The starting design is a nanobody (VHH) modelled against a NIPSNAP family protein from Oricola. It lies along a largely helical face of the target and reaches the neighbouring strands with its CDR3 loop.

Target sequence: MLYEMRVYEHVEGCADKVRQRFIEEVVPRLPGHGIELLGVFTDADSGMLTYLTRYEDEEARDKAWASFGGDEGWKAAKAASEANGPLIAKQHKTVLKPLVPGLPNS

Starting nanobody sequence: QVQLVESGGGLVQAGGSLRLSCAASRSSIIGYDMGWYRQAPGKQRELVADIFVDGITRYADSVKGRFTIARDNAKNTAYLQMNSLKPEDTAVYYCNADHTSYPLESLWGQGTQVTVSS

The predicted pose of the binder on its target:
Amino acid sequence: MLYEMRVYEHVEGCADKVRQRFIEEVVPRLPGHGIELLGVFTDADSGMLTYLTRYEDEEARDKAWASFGGDEGWKAAKAASEANGPLIAKQHKTVLKPLVPGLPNS
Amino acid sequence: QVQLVESGGGLVQAGGSLRLSCAASRSSIIGYDMGWYRQAPGKQRELVADIFVDGITRYADSVKGRFTIARDNAKNTAYLQMNSLKPEDTAVYYCNADHTSYPLESLWGQGTQVTVSS
Repeated sequence: MLYEMRVYEHVEGCADKVRQRFIEEVVPRLPGHGIELLGVFTDADSGMLTYLTRYEDEEARDKAWASFGGDEGWKAAKAASEANGPLIAKQHKTVLKPLVPGLPNS
Repeated sequence: QVQLVESGGGLVQAGGSLRLSCAASRSSIIGYDMGWYRQAPGKQRELVADIFVDGITRYADSVKGRFTIARDNAKNTAYLQMNSLKPEDTAVYYCNADHTSYPLESLWGQGTQVTVSS
């Protein structure tokens, strides 16, 4: 099992739009592309979106995100939300190893 | 960070042709799916064409048979050949690059105006 944390640095003024788009457009589509979401959070100080995912391995992760990126419904939602420019300035990715067995699936 | 710059827009008569270019800098486009989108005044930004890292292409129904997307990874550039242009094709055209592993990040050019006169 491969675990990954992703953190999105939002464009100034776009924190709420990033969160709303993630909840409404991203989360519902993740299972159909083989992406298991373990948890979604915001940084209490910065408001940056932070979330955890799990995959069988690195190849499965890469294929799953490529599949998600090609989803026509997602591409339409992304383009519409970014009509005035991108919402995310930078993202950070960290591959994680679990230290405690039996991490929650939700 | 990839930086995208569009060129090749302008004024053209209906039935004419234009070729848009999207030059990438600071990083290779090899790991990116490339796309062209357009936005007319008062409308949402819409997909025109995609070309994936494996070379597979997709087109909006409104442009099929008239537009052709291509990529040249060696020149770090994506192209949109637009033939048989109609007044309805008038819009700002944007180049987009999405990394195959991180598709929520957006790389957009500043756009190039295409105006089709009747």

Residues are numbered sequentially along each chain, without an antibody numbering scheme. All structures and binding effects described here come from computation rather than measurement.

In CDR3, binder L104 sits among target Y8, F22, V26, W65, F68 and W74, with binder P103 beside it against W65, F68 and G69. Binder D50, R58 and D98 form salt bridges with target K75, E72 and the K75/K78 pair, respectively. The framework residues Y37, R45 and W108 gather around target A79. Each step makes one swap in the binder and is compared with the baseline, the best design up to that point.

In step 1, the T100V variant is predicted to be a much worse binder than the baseline. T100, in CDR3, rests against target A66 and shares a backbone-to-backbone hydrogen bond with it. Valine has nearly the same shape but no hydroxyl, and it only grazes target W65 and A66. The backbone bond disappears, and binder Y37 and R45 leave target A79, although new contacts form at A83. Threonine may help hold the loop in a shape that lets the backbones meet.

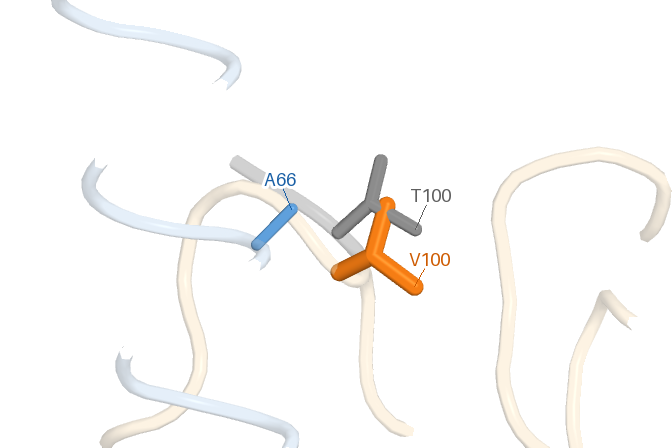
T100V near target A66, with the old side chain in gray, the new one in orange and target residues in blue. Throughout, dashed lines are the polar contacts of just the one model drawn; the text counts only contacts that most of the models share.

Step 2 introduces R58N, which sharply lowers the predicted affinity. R58, in CDR2, lies against target E72, forms a salt bridge with it and hydrogen-bonds to the backbone of G70, despite the like charge of K75 nearby. Asparagine is shorter and neutral, so it cannot supply that salt bridge. The variant has no reliable placement on the target, leaving its contacts unknown.

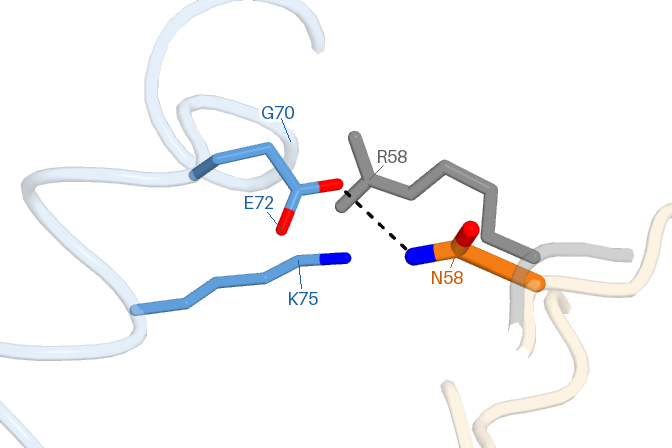
R58N with target G70, E72 and K75.

Step 3 makes S106E, which is probably far looser than the baseline. S106, in CDR3, hydrogen-bonds to target K78 and E82 and touches P86. The variant's binding geometry is uncertain, but a longer, negatively charged side chain could both crowd this spot and repel E82.

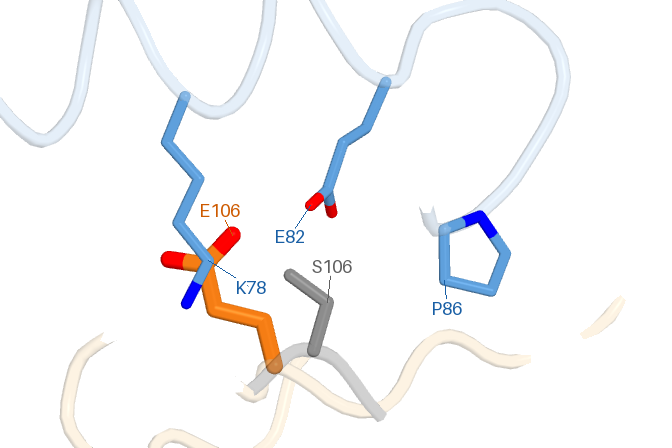
S106E laid onto the earlier design's pose, with target K78, E82 and P86.

P103H, applied in step 4, yields a much looser binder in the model. Histidine keeps proline's contacts with target W65 and G69 and its backbone hydrogen bond to K78, but loses F68. Its neighbours also suffer: binder T100 loses its backbone bond to target A66, and binder L104 no longer reaches V26. Proline restricts backbone rotation, so it plausibly sets the shape of this whole stretch of CDR3.

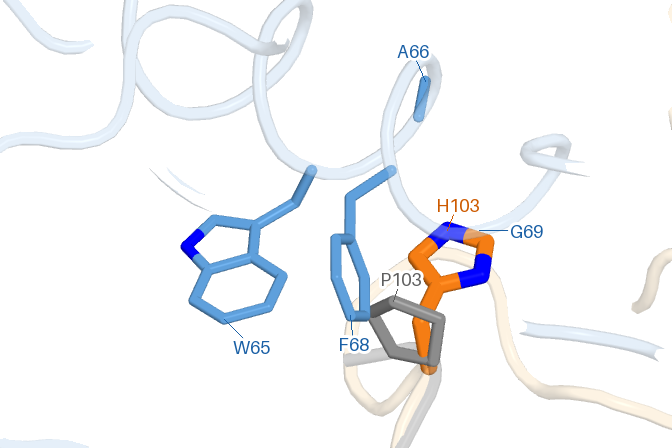
P103H with target W65, A66, F68 and G69.

In step 5, the predicted affinity conferred by S101L roughly equals that of the baseline. S101, in CDR3, binds target R6 through its own backbone. Leucine preserves that hydrogen bond and adds a contact with target D62. A nonpolar side chain probably gains little from touching an acidic one, and the swap is not kept.

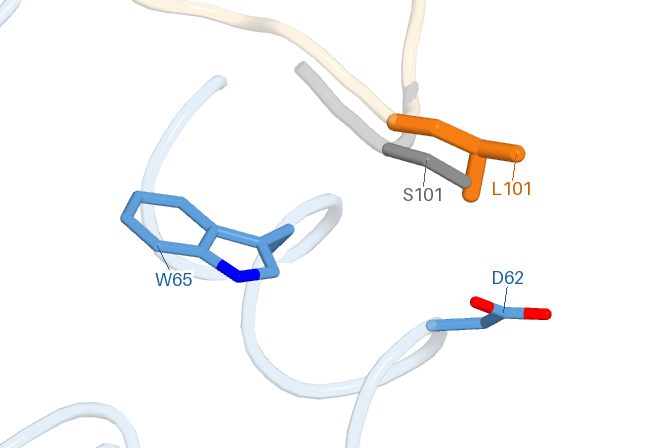
S101L with target D62 and W65.

The D50A variant of step 6 is computed to bind far more weakly than the baseline. D50, in CDR2, lies against target K75 and pairs with its positive charge, whereas alanine makes no lasting contact. Binder Y37 and R45 also come away from target A79, and R45 loses its hydrogen bond to the A83 backbone. A new contact between binder Q44 and A83 does not compensate. The salt bridge may help position the adjacent framework.

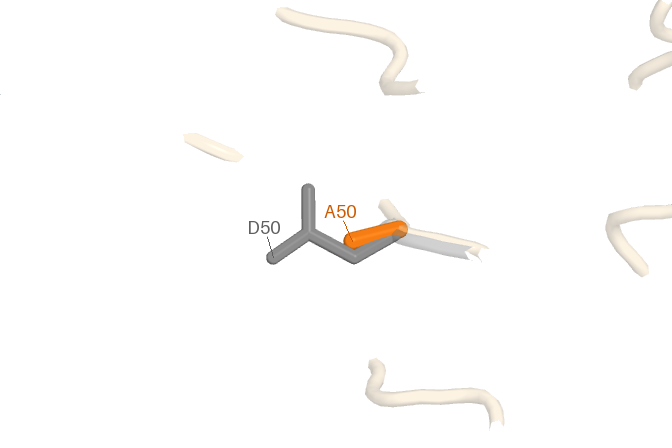
D50A with the old binder laid onto the new pose, where no target residue is close enough to be drawn.

Introducing P103L in step 7 greatly lowers the expected affinity, and the model cannot place the variant with confidence. Leucine might seem suited to the aromatic target residues W65 and F68, but like histidine it is bulkier than proline and leaves the backbone freer. Both results suggest that the compact, rigid ring matters more here than hydrophobicity alone.

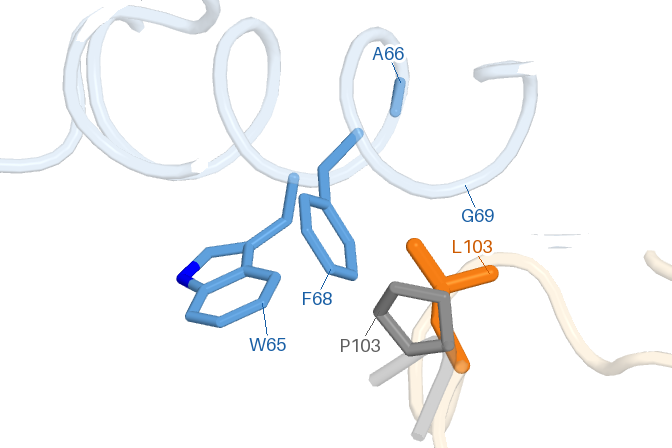
P103L with target W65, A66, F68 and G69.

Step 8 brings R58I, probably looser than the baseline. Isoleucine only brushes target E72 and has neither arginine's salt bridge nor its hydrogen bond to G70. Elsewhere, binder D98 loses its salt bridge to K75, binder E105 its bond to the Q91 backbone, and binder R45 its contact with A79. The predicted loss is smaller than with asparagine, but both swaps point to the value of a long, positive side chain facing E72.

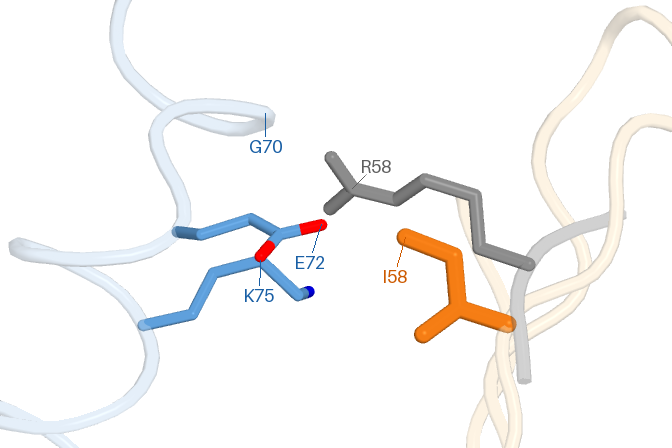
R58I with target G70, E72 and K75.

In step 9, D33N yields a tighter predicted binder. This CDR1 position makes no persistent contact with the target as either aspartate or asparagine, so the contacts do not explain the gain. The swap removes a negative charge while preserving size, which could act indirectly through local electrostatics or loop shape. The D33N variant becomes the baseline.

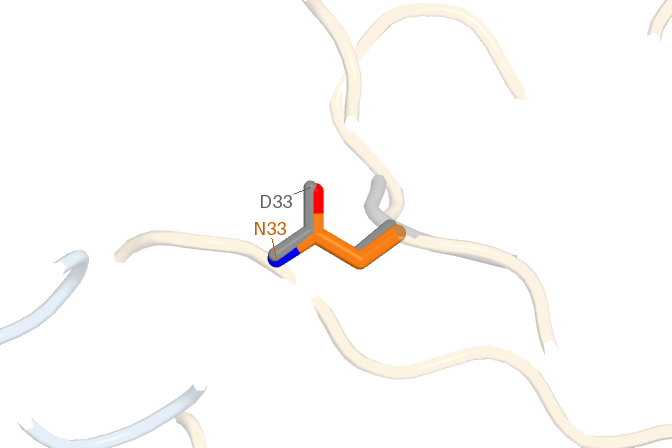
D33N, with no target residue close enough to be drawn.

The modelled affinity with F52L, in step 10, is about equal to that of the baseline. F52, in CDR2, rests against target G70. The smaller leucine gives up that contact, and binder Y102 separates from target R6. Neither loss appears to cost much, but nothing is gained and F52 stays.

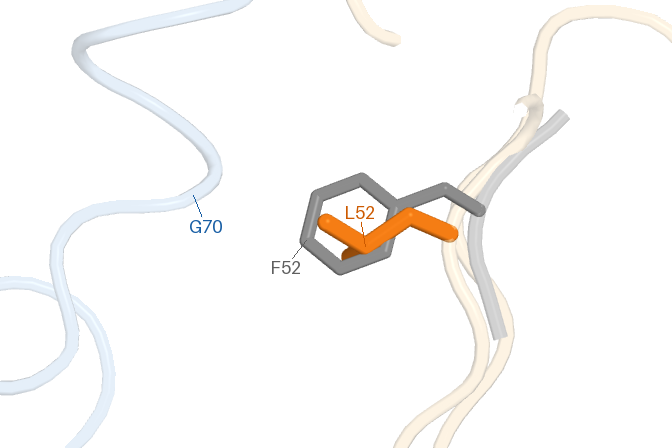
F52L with target G70.

In step 11, the S106Q variant is predicted to be a far poorer binder than the baseline, and its position on the target is unresolved. In this baseline, S106 lies against target K78 and hydrogen-bonds to E82. Glutamine is neutral and can also form hydrogen bonds, so charge repulsion cannot be the whole explanation for the earlier glutamate result. The length the two share is a likelier problem.

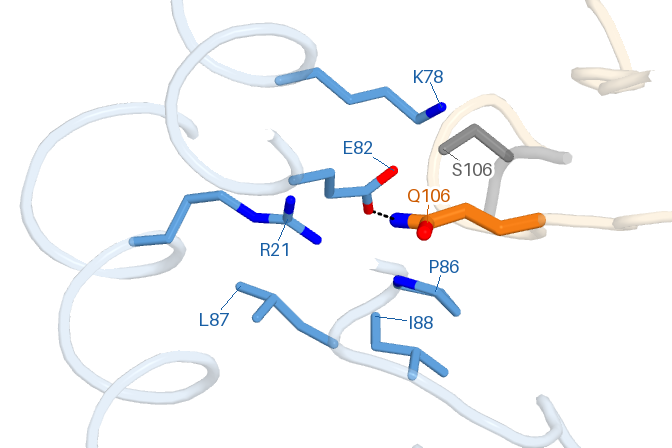
S106Q with target R21, K78, E82, P86, L87 and I88.

Introducing D50Q in step 12 cuts the predicted affinity steeply. Glutamine is polar but uncharged and does not hold on to target K75. As with alanine, binder Y37 leaves target A79 and binder R45 exchanges its hydrogen bond to A83 or loses it, here forming a backbone-to-backbone bond instead. Binder F52 also leaves G70, while S106 gains a bond to K78. Polarity alone seems unable to replace the aspartate's charge and fit.

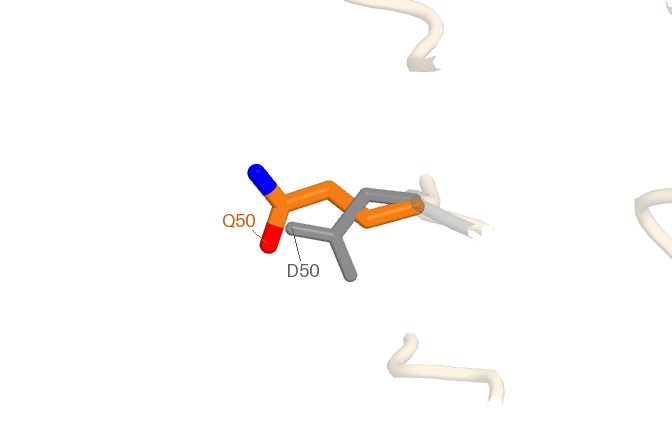
D50Q with the old binder laid onto the new pose, where no target residue is close enough to be drawn.

Step 13 makes S106W, likely to be much looser than the baseline. No dependable complex emerges for this variant. Serine's small hydroxyl group reaches target E82 from right beside K78, and a large indole ring is probably hard to accommodate in the same place.

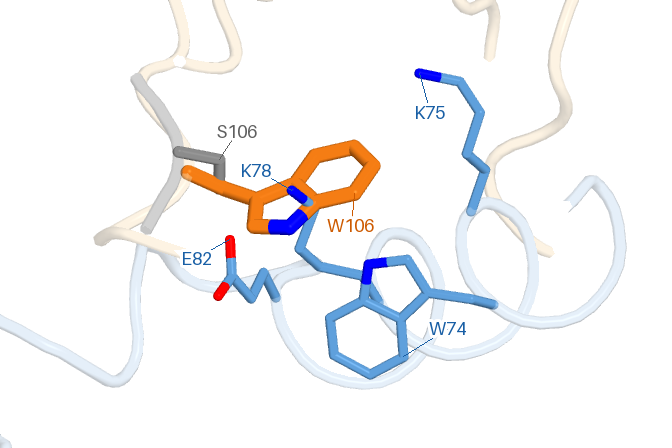
S106W laid onto the earlier design's pose, with target W74, K75, K78 and E82.

F52M, in step 14, yields a binder computed to be about equivalent to the baseline. Methionine trades the contact with target G70 for a glancing one with K75, and binder D98 loses its salt bridge to K75. Together with the leucine result, this suggests that position 52 does not need an aromatic ring. The baseline is unchanged.

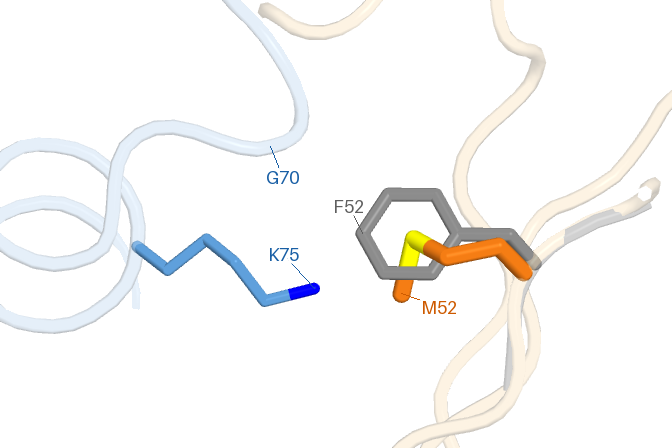
F52M with target G70 and K75.

In step 15, the predicted affinity conferred by S106N trails that of the baseline by a wide margin, again without a trustworthy binding geometry. Asparagine is only modestly larger than serine and is a capable hydrogen-bonding partner. The result suggests that the site by target K78 and E82 allows very little change in size or shape.

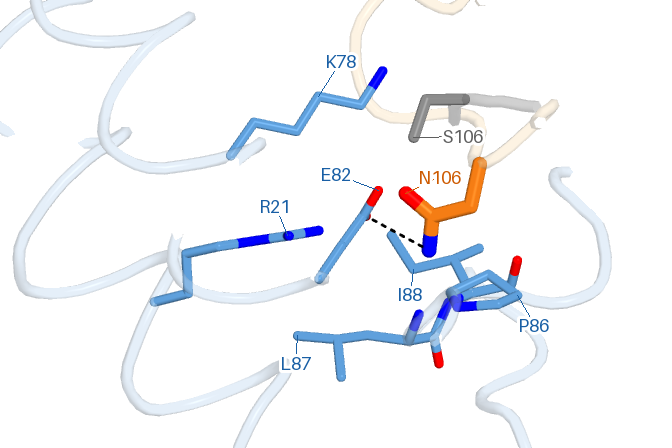
S106N with target R21, K78, E82, P86, L87 and I88.

The E105V variant of step 16 is modelled as a better binder than the baseline. E105, in CDR3, hydrogen-bonds to the backbone of target Q91 and, through its own backbone, to K78. Valine gives up both bonds and instead nestles against target I88. Binder T100 gains contact with A66 and binder S106 a bond to K78, while binder Y102 loses its contact with R6 and bond to K93, and binder L104 its backbone bond to R21. A nonpolar neighbour for I88 plausibly outweighs these losses, especially as it removes a charge that is costly to shield from water. E105V joins D33N in the baseline.

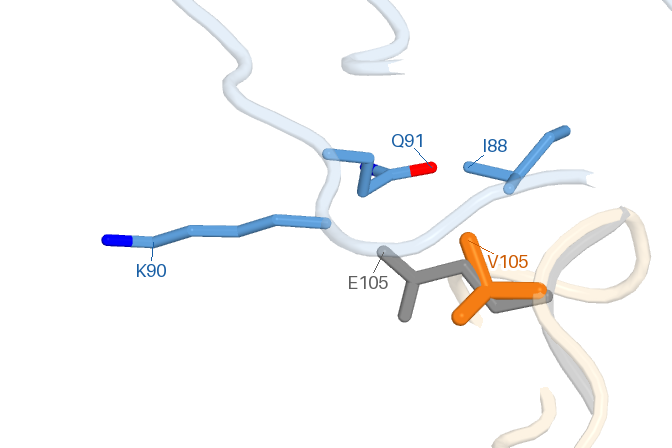
E105V with target I88, K90 and Q91.

Introducing S106R in step 17 strongly reduces the expected affinity and leaves the complex poorly defined. S106 now hydrogen-bonds to both target K78 and E82. Arginine could in principle pair with E82, but it would bring bulk and positive charge next to K78. Acidic, basic, amide and aromatic replacements all fare badly in the predictions, and all are larger than serine, which makes limited room the simplest inference.

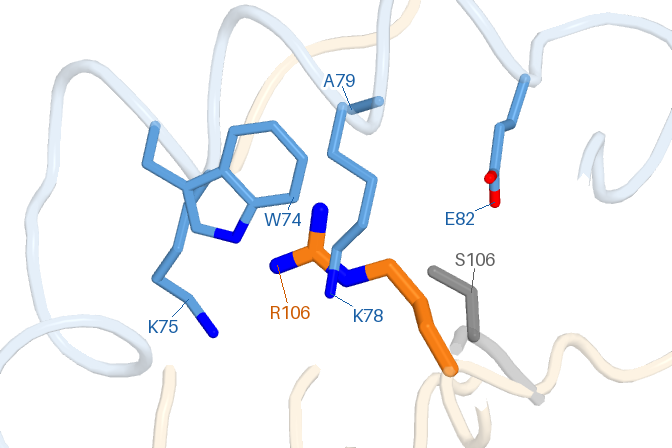
S106R laid onto the earlier design's pose, with target W74, K75, K78, A79 and E82.

Step 18 makes Y102S, probably tighter than the baseline. The tyrosine, in CDR3, leans against target Q91 and K93, whereas serine hydrogen-bonds to both. Binder S101 also gains a hydrogen bond to K93, and binder L104 recovers its backbone bond to R21. Removing the ring may let the loop settle against this polar strand, where a small hydroxyl is a better match. Y102S is carried forward with D33N and E105V.

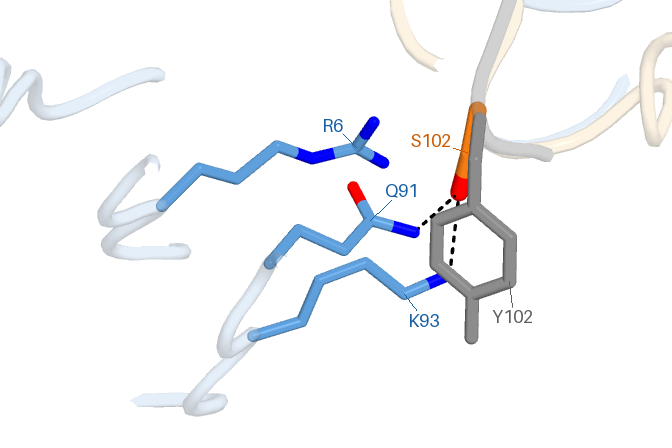
Y102S with target R6, Q91 and K93.

D50R, applied in step 19, yields a far looser predicted binder. Arginine reverses the charge facing target K75, and the salt bridge is lost with no stable contact in its place. Binder Y37 leaves target A79 and binder R45 leaves A83, although binder W108 picks up P86. Every replacement tried for D50 both removes the salt bridge and disturbs the framework contacts, supporting a role for this pair in seating the nanobody.

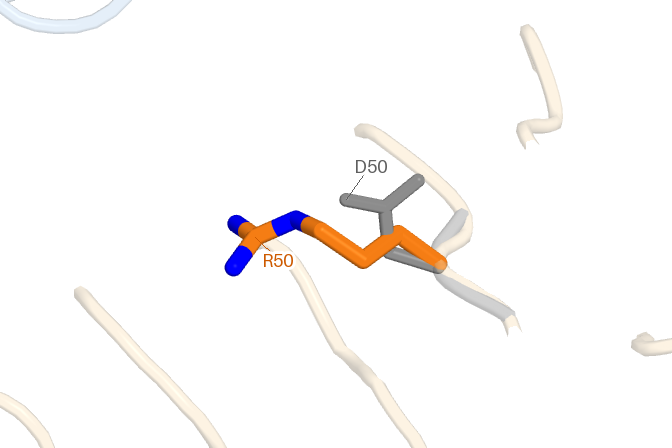
D50R with the old binder laid onto the new pose, where no target residue is close enough to be drawn.

The best design overall carries D33N, Y102S and E105V. It is predicted to bind far better than the starting design, and its interface is modelled with confidence.

Final nanobody sequence: QVQLVESGGGLVQAGGSLRLSCAASRSSIIGYNMGWYRQAPGKQRELVADIFVDGITRYADSVKGRFTIARDNAKNTAYLQMNSLKPEDTAVYYCNADHTSSPLVSLWGQGTQVTVSS

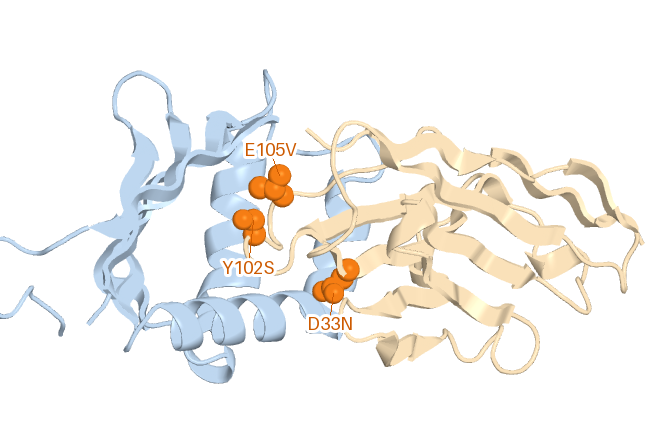
The final complex, with the target in pale blue, the binder in pale orange and the side chains that differ from the start as orange spheres.

Against this target, the predictions favor a CDR3 that places a hydrophobic side chain among the target's aromatic residues and keeps the surrounding loop compact. Binder L104 fills that role, although no step tests it. Around it, the preferred binder residues are threonine at 100 beside target A66, proline at 103 against W65 and F68, a small polar residue at 102 for Q91 and K93, a nonpolar one at 105 for I88, and serine at 106 by K78 and E82.

Outside that loop, the predictions favor matched charges: aspartate at binder position 50 for target K75 and arginine at 58 for E72. Neutral asparagine is preferred to aspartate at 33, for reasons the contacts leave open. Binder D98 and the framework residues Y37, R45 and W108 also contribute contacts but are untested, while positions 52 and 101 tolerate the hydrophobic swaps tried. The changes to avoid are enlarging S106, replacing P103, removing the hydroxyl of T100, and neutralizing or reversing the charges that face K75 and E72.